# Supplementary Note: Sequential Mutations in an Antibody Fv Directed at a Bacillaceae Head-Tail Connector Protein

The target was a head-tail connector protein from Bacillaceae; the sequence used may be one domain of it.

Target sequence: MKDDLLTLCKRQLRFEIDESDQDEDLNFLIESTKEELIKSGVEDDESKMYKRLVVLMVQKAYEGEETPKNLDKSIQALILKLKSW

Starting antibody, VH and VL, each chain numbered sequentially: VH: DVQLQESGPSLVKPSQTLSLTCSVTGDSISGQVWSWIRKFPGNRLEYMGYVTDDGSTAYNPSLKSRISITRDTSKNQYYLDLNSVTTEDTATYYCANPSRKYWGQGTLVTVSA VL: DIVLTQSPATLSVTPGNSVSLSCRASQSDEDFLHWYQQKSHESPRLLIKYVDTLVSGIPSRFRGRGRGTRFRLSINSVETEDFGMYFCQQIYDNTATFGGGTKLEIK

In silico complex, binder last:
Amino acid sequence: MKDDLLTLCKRQLRFEIDESDQDEDLNFLIESTKEELIKSGVEDDESKMYKRLVVLMVQKAYEGEETPKNLDKSIQALILKLKSW
Amino acid sequence: DVQLQESGPSLVKPSQTLSLTCSVTGDSISGQVWSWIRKFPGNRLEYMGYVTDDGSTAYNPSLKSRISITRDTSKNQYYLDLNSVTTEDTATYYCANPSRKYWGQGTLVTVSA
Amino acid sequence: DIVLTQSPATLSVTPGNSVSLSCRASQSDEDFLHWYQQKSHESPRLLIKYVDTLVSGIPSRFRGRGRGTRFRLSINSVETEDFGMYFCQQIYDNTATFGGGTKLEIK
């Protein structure tokens, strides 16, 4: 069963799925992340790897300076792989 | 439409350097990742390596001491240099951006005395 | 070093029948496995990315599955245009490895 990006982002950020207080902010981050990825040469191919990349980038944008140090490395590795392969 | 075309010698002597150019038309090579792949006689494929927009490279470990991939964004070209070739380097060489499904038509390079 | 072992080396099939091609990796914790087709005198063509994601424009008779170190490509009701070489590819340590290939030929 495949979940949409909003649900995946909520799960990653540990929000309750039926809680909607952050939905507008998360959807904005999701769409702005997709636009950023298009400009970087990564298109939405509907793959699980693209979804994982969006979720991590939304987490980084949402958490800001509290972001785990290795998250940036994971994001850059995925961007490179999705651009290469 | 994006097109990739390999150019370079079709015959190289052992111990010399094999040098190929990939010319890209219809899109800029900036902001993308560009690869070299080769097909040996007997239909085996080998991924050779890539170069990124900022000049970073990654190479197949089997080639790492002999391979160099570079680019020139002003000419919209990127390059393969493979040093110290032997007859085992005889192959059809492709330039490619697999993630965007762009491939050259391939060029056969024969390494022979 | 990652080694991809494809089997069988050659697979003979009558058009209309279905086939399954095997790819086994010596090591993998991630689903960065792709499938390519290469017909005679053509460049390689990406069929499946990330184990099971069908590339846009590829017929739905192609299907990928697997996890861990064992992967399969299925072709339901093989058509005459499907004959050729099939390669799995795994991305590891910012490079890639191809399997040795399976030749799909007419029976």
């Amino acid at each position: 069963m495949k979940d949409d990006l909003l649900t995946l982002c909520k799960r990653q950020l540990r929000f309750e799925i039926d809680e909607s207080d952050q939905d507008e902010d998360l959807n904005f981050l999701i769409e702005s992340t997709k636009e950023e990825l298009i400009k970087s040469g990564v298109e939405d191919d509907e793959s699980k790897m693209y979804k994982r990349l969006v979720v991590l980038m939304v987490q980084k944008a949402y958490e800001g300076e509290e972001t785990p140090k290795n998250l940036d490395k994971s994001i850059q590795a995925l961007i490179l792989k999705l651009k290469s392969w | 439409d994006v097109q990739l075309q390999e150019s370079g010698p079709s015959l190289v002597k052992p111990s010399q350097t094999l040098s190929l150019t990939c010319s890209v038309t219809g899109d800029s090579i900036s902001g993308q990742v560009w690869s070299w792949i080769r097909k040996f006689p007997g239909n085996r494929l080998e991924y050779m390596g890539y170069v990124t927009d900022d000049g970073s490279t990654a190479y197949n470990p089997s080639l790492k001491s002999r391979i160099s991939i570079t680019r020139d964004t002003s000419k919209n070209q990127y390059y393969l240099d493979l040093n110290s070739v032997t007859t085992e380097d005889t192959a059809t060489y492709y330039c490619a951006n697999p993630s965007r499904k762009y491939w050259g038509q391939g060029t056969l390079v024969t390494v022979s005395a | 070093d990652i080694v991809l072992t494809q089997s069988p080396a050659t697979l003979s099939v009558t058009p209309g029948n279905s086939v399954s091609l095997s790819c086994r990796a010596s090591q993998s914790d991630e689903d960065f496995l792709h499938w390519y087709q290469q017909k005679s005198h053509e460049s390689p063509r990406l069929l499946i990315k990330y184990v099971d994601t069908l590339v846009s424009g590829i017929p739905s008779r192609f299907r990928g599955r697997g996890r861990g170190t064992r992967f399969r490509l299925s072709i339901n009701s093989v058509e005459t245009e499907d004959f050729g070489m099939y390669f799995c590819q795994q991305i590891y340590d910012n490079t890639a490895t191809f399997g040795g290939g399976t030749k799909l030929e007419i029976k």

Both the structures and the binding outcomes described here were computed from predicted complexes; none was measured.

## 1. VL K49R

The mutation K49R, in the VL framework, was predicted to be damaging relative to the starting antibody, which remained the parent sequence. In the parent, VL K49 formed a salt bridge with target D45. The modelled position of R49 was too uncertain to show what replaced it. Arginine keeps the positive charge, so loss of charge cannot be the explanation; its larger head group may have suited the site less well.

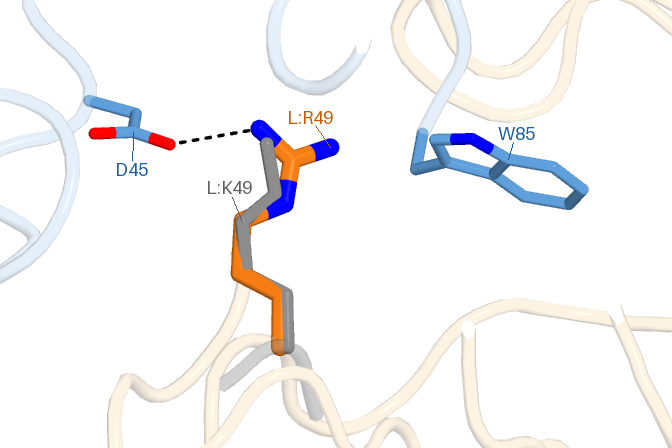
Close-up of VL K49R with target residues D45 and W85 (old side chain gray, new one orange, target residues blue). Only one of the repeated predictions is pictured each time, with dashes for its possible hydrogen bonds; only those that persist from model to model count as bonds in the text.

## 2. VH G31S

The mutation G31S, in CDR-H1, had a positive predicted effect and was carried forward into the parent sequence. VH G31 had made a hydrogen bond through its backbone to target K83. In the new model, S31 held no lasting contact with the target. The contacts therefore do not explain the gain, since the only listed change at this position was a loss.

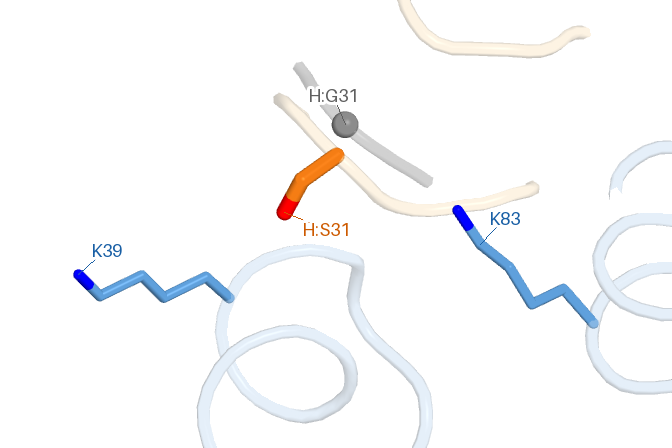
Close-up of VH G31S with target residues K39 and K83.

## 3. VL I91P

With the mutation I91P, in CDR-L3, predicted affinity fell sharply, and the parent sequence was kept. VL I91 had packed against target W85, a large aromatic surface. No reliable placement was obtained for P91, so the fate of that contact is unknown. Proline restricts the backbone, which may have disturbed the loop.

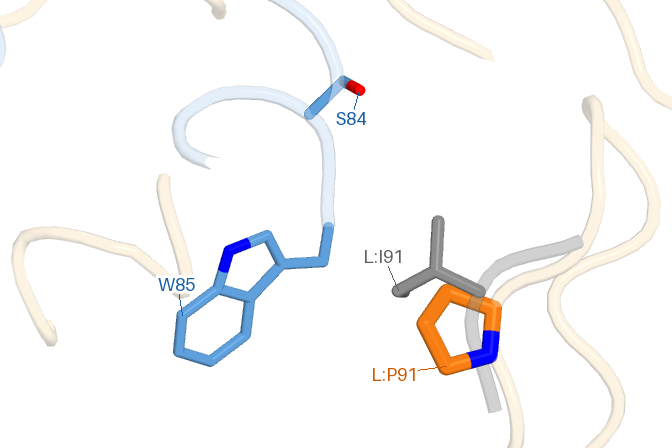
Close-up of VL I91P, laid onto the pose of the earlier design, with target residues S84 and W85.

## 4. VH S31D + S35D

The paired mutations S31D + S35D, both in CDR-H1, gave a design inferior to the parent sequence by the score, and neither was retained. In the parent, neither serine had a stable contact with the target. The model did not place either aspartate dependably, so the contacts give no account of the loss. The pair alone also cannot show which substitution was responsible.

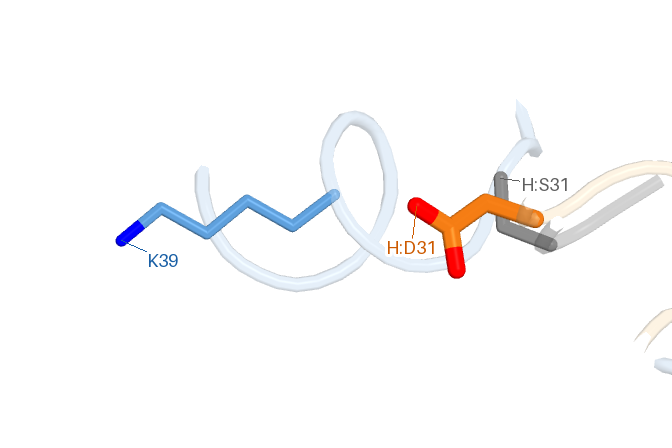
Close-up of VH S31D from the double mutant, laid onto the pose of the earlier design, with target residue K39.

## 5. VL D31L

The mutation D31L, in CDR-L1, was predicted to be severely damaging, and the parent sequence stood. VL D31 had packed against target K48 and formed a salt bridge with it. Leucine carries no charge and cannot form that salt bridge, which probably contributed to the loss. The new side chain's own position was not predicted with confidence.

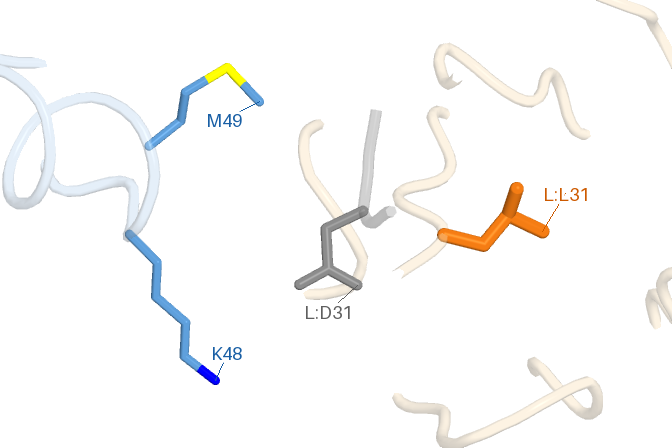
Close-up of VL D31L with target residues K48 and M49.

## 6. VL Y50Q

The mutation Y50Q, in CDR-L2, left predicted binding essentially unchanged, and the parent sequence was retained. VL Y50 had packed on target S47, M49 and L82. Q50 kept the packing on M49 and lost the other two packing contacts, but its side chain gained hydrogen bonds to S47 and to the backbone of M49. Elsewhere, VL E30 gained a salt bridge with target K81. New polar contacts may have offset the lost aromatic surface.

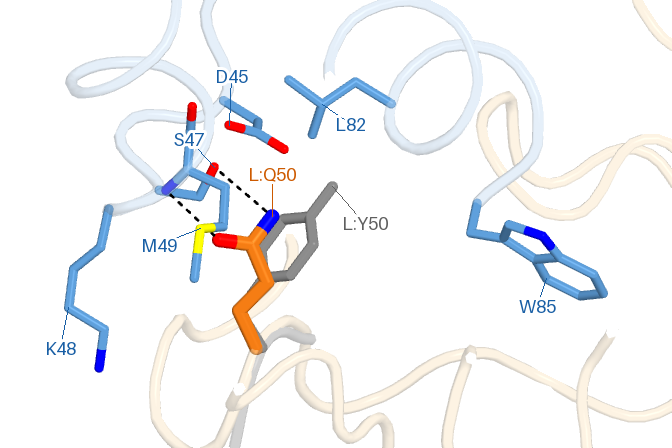
Close-up of VL Y50Q with target residues D45, S47, K48, M49, L82 and W85.

## 7. VH S31D

The single mutation S31D, in CDR-H1, was predicted to be tolerated, scoring about level with the parent sequence, which was not replaced. VH S31 had no lasting target contact, whereas D31 made a backbone hydrogen bond to target K83. That added contact brought no clear predicted benefit. Because S31D was neutral alone, the loss seen with S31D + S35D probably depended on S35D, either by itself or in combination.

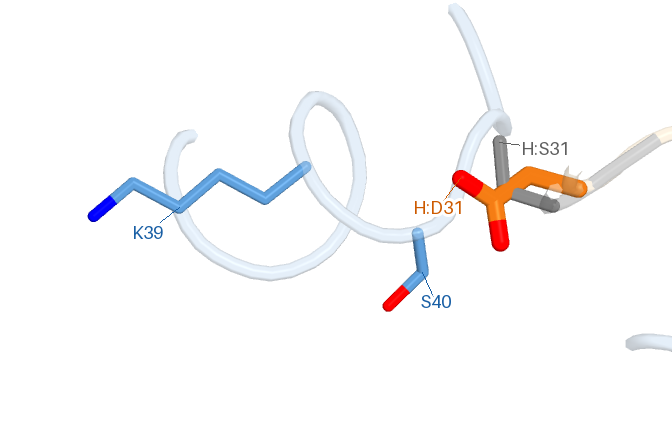
Close-up of VH S31D with target residues K39 and S40.

## 8. VH S99R

The mutation S99R, in CDR-H3, was far inferior to the parent sequence by the score and was discarded. The side chain of VH S99 had made a hydrogen bond to the backbone of target K83, and the residue also packed on target W85. R99 could not be positioned with confidence. Its bulk and positive charge, introduced where serine had sat beside a lysine, are a likely reason for the loss.

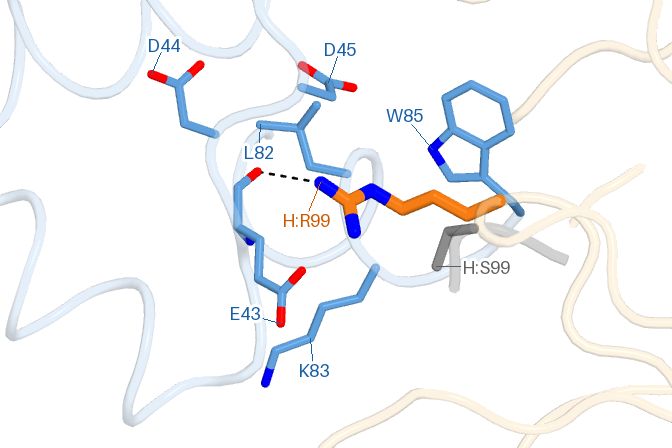
Close-up of VH S99R with target residues E43, D44, D45, L82, K83 and W85.

## 9. VH S35V + VL F32R

The mutations S35V in CDR-H1 of VH and F32R in CDR-L1 of VL together reduced predicted binding by a large margin, leaving the parent sequence in place. VH S35 had no steady target contact. VL F32 had packed on target M49, L78 and K81, and arginine would put a positive charge near K81 in place of a hydrophobic ring. This may have contributed, but neither new residue was reliably placed, and the two effects were not separated.

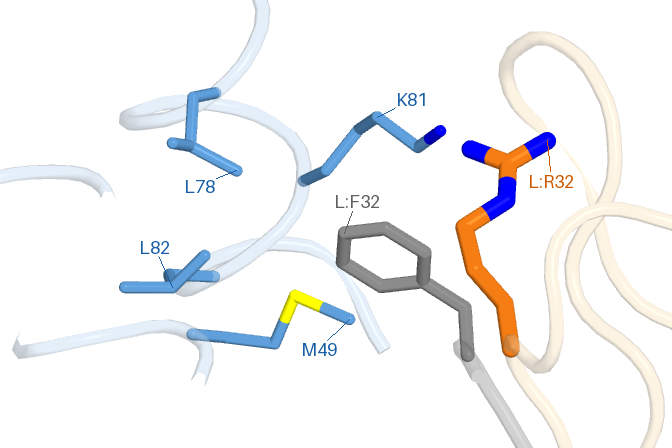
Close-up of VL F32R from the double mutant, laid onto the pose of the earlier design, with target residues M49, L78, K81 and L82.

## 10. VL I91A

The mutation I91A, in CDR-L3, was predicted to be advantageous and became part of the parent sequence. Both VL I91 and its replacement, A91, packed on target W85. VL Y92 gained packing on target K81, while VH S99 lost its hydrogen bond to the backbone of K83 and VH R100 lost one to the backbone of G41. The smaller side chain may have fitted better beside W85, though the mixed contact changes do not settle the matter.

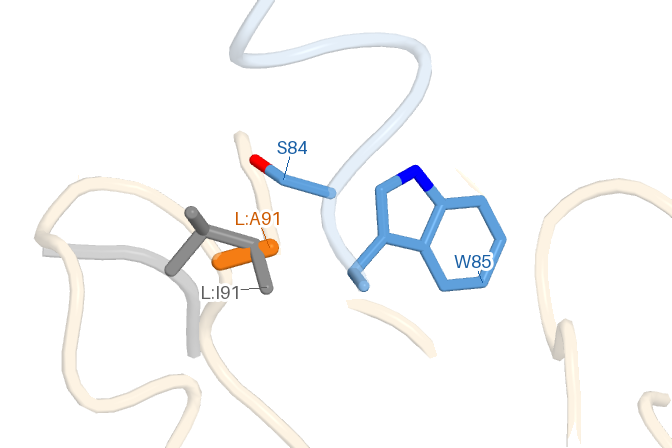
Close-up of VL I91A with target residues S84 and W85.

## 11. VH R100Y

Predicted affinity fell steeply with the mutation R100Y, in CDR-H3, and the parent sequence was unchanged. VH R100 had packed on target E43 and formed a salt bridge with it; Y100 held no stable target contact. Packing by VH Y50 on target S84, and by VL L46 and K49 on target W85, also disappeared, while VL A91 gained a backbone hydrogen bond to K81. Loss of the positive charge opposite E43 is the simplest inferred cause.

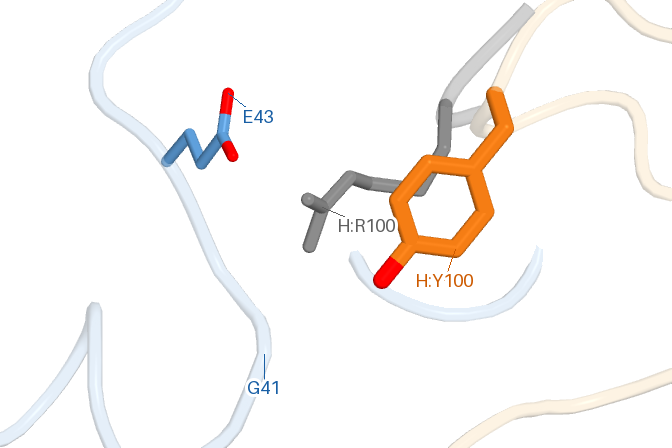
Close-up of VH R100Y with target residues G41 and E43.

## 12. VH Q32G + P98M

The mutations Q32G in CDR-H1 and P98M in CDR-H3 had a strongly negative combined effect on predicted binding, and the parent sequence was kept. VH Q32 had made only marginal contact with target G41, while P98 had packed on target W85. Neither replacement kept a steady contact. VH V33 also lost its packing on K83, and VH R100 its salt bridge with E43. New hydrogen bonds from VH S99 to the backbone of W85 and from VL H34 to W85 did not compensate. The lost salt bridge may have weighed heavily, but the two mutations cannot be judged separately.

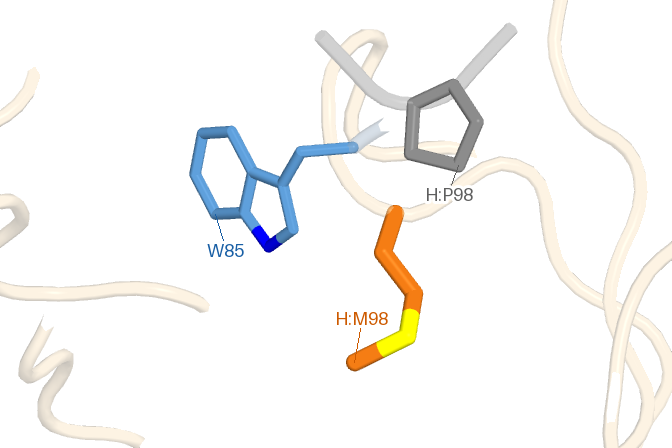
Close-up of VH P98M from the double mutant with target residue W85.

## 13. VH V33Y + VL H34W

The mutations V33Y in CDR-H1 of VH and H34W in CDR-L1 of VL were together predicted to be highly damaging, so neither was adopted. The direct contacts survived: position 33 still packed on target K83 and S84, and position 34 on target W85. Elsewhere, VH P98 and VL L46 lost packing on W85, and VH R100 lost its salt bridge with E43, while VL A91 gained a backbone hydrogen bond to K81. The added bulk may have shifted neighbouring residues, but its source remains unresolved between the two.

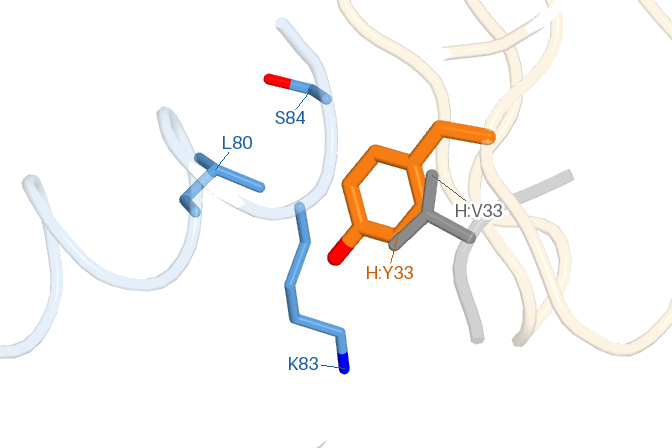
Close-up of VH V33Y from the double mutant with target residues L80, K83 and S84.

## 14. VL Y92F

The mutation Y92F, in CDR-L3, gave no appreciable change by the score, and the parent sequence was retained. VL Y92 had packed on target K81 and made a backbone hydrogen bond to it. F92 preserved the packing but not the hydrogen bond, and VL Y50 lost its packing on target L82. The retained aromatic ring may account for the tolerance, with the tyrosine hydroxyl apparently dispensable.

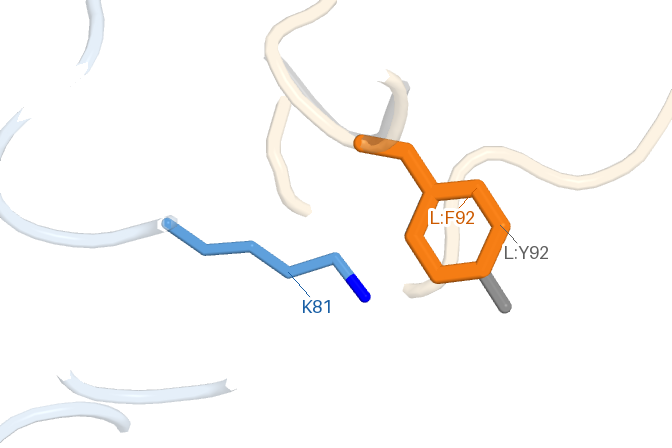
Close-up of VL Y92F with target residue K81.

## 15. VH Y50W + S99A

The mutations Y50W in CDR-H2 and S99A in CDR-H3 produced a design superior to the parent sequence by the score, and both were carried forward. W50 kept the packing of VH Y50 on target L80 and S84. A99 kept the packing of S99 on target W85 and added packing on K83. VH I29 newly packed on G41 and E43, and the side chain of VH S30 made a hydrogen bond to the backbone of K39; VL Y50 and T53 lost packing on L82 and S47, respectively. Larger aromatic surface at position 50 and a small nonpolar residue at 99 both plausibly suited the site, but their shares of the gain are unknown.

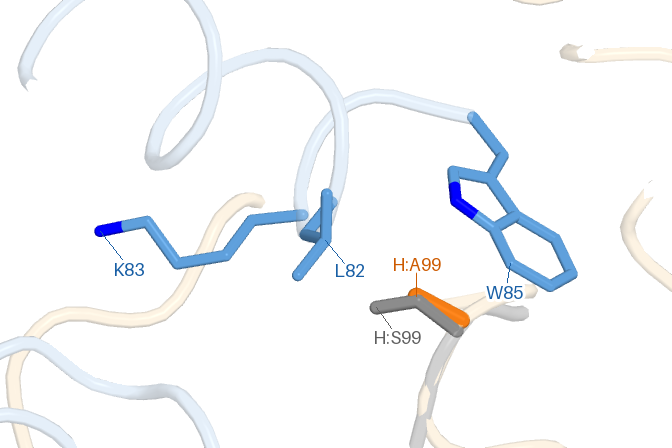
Close-up of VH S99A from the double mutant with target residues L82, K83 and W85.

## 16. VL T53E

The mutation T53E, in CDR-L2, improved predicted binding and entered the parent sequence. VL T53 had no stable target contact at this stage. E53 packed on target S47 and K48, and its side chain made a hydrogen bond to the backbone of K48. The side chain of VL K49 also gained a hydrogen bond to the backbone of D45. A negative charge near K48 is a plausible source of the benefit.

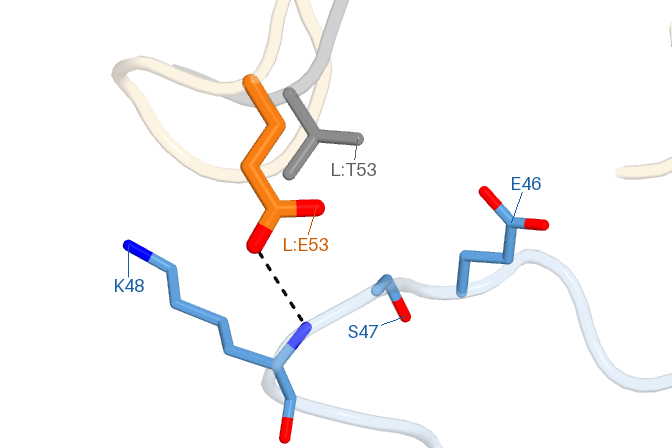
Close-up of VL T53E with target residues E46, S47 and K48.

## Overall best design

The best design combined VH G31S, Y50W and S99A with VL I91A and T53E, and was predicted to be far superior to the starting antibody.

Best design, VH and VL: VH: DVQLQESGPSLVKPSQTLSLTCSVTGDSISSQVWSWIRKFPGNRLEYMGWVTDDGSTAYNPSLKSRISITRDTSKNQYYLDLNSVTTEDTATYYCANPARKYWGQGTLVTVSA VL: DIVLTQSPATLSVTPGNSVSLSCRASQSDEDFLHWYQQKSHESPRLLIKYVDELVSGIPSRFRGRGRGTRFRLSINSVETEDFGMYFCQQAYDNTATFGGGTKLEIK

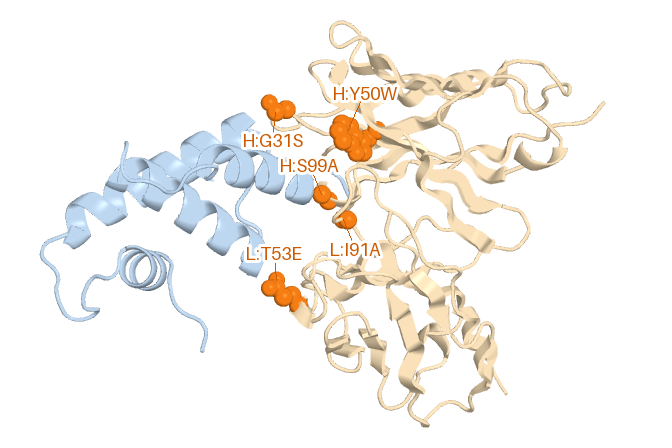
The whole complex, with the target in pale blue, the binder in pale orange and the side chains that differ from the starting antibody as orange spheres.

## What this target wants from a binder

The predictions favored charge matched to the target's charged residues. In VH, R100 faced target E43, and replacing it with tyrosine was strongly unfavorable. In VL, D31 faced K48, where leucine fared badly, and E53 was favored beside the same lysine. VL K49 paired with D45, but arginine was worse, so charge alone was not sufficient there.

Target W85 was a broad packing surface contacted by both chains. Small residues were favored around it: alanine at VL 91, where proline was strongly disfavored, and alanine at VH 99, though its benefit was seen only together with VH Y50W. Arginine at VH 99 was to be avoided. Tryptophan at VH 50, packed on L80 and S84, shares the same uncertainty as alanine at 99.

An aromatic residue at VL 92 suited K81, with tyrosine and phenylalanine about equal. VL 50 accepted either tyrosine or glutamine. At VH 31, serine was favored over glycine and aspartate was tolerated, although the contacts did not explain serine's advantage.

Other cautions are weaker because mutations were combined. The predictions advise against aspartate at VH 35 alongside D31, and against the pairs VH S35V + VL F32R, VH Q32G + P98M, and VH V33Y + VL H34W. Keeping VL F32, VH P98, VH V33 and VL H34 is the cautious choice, but the importance of each alone was not established.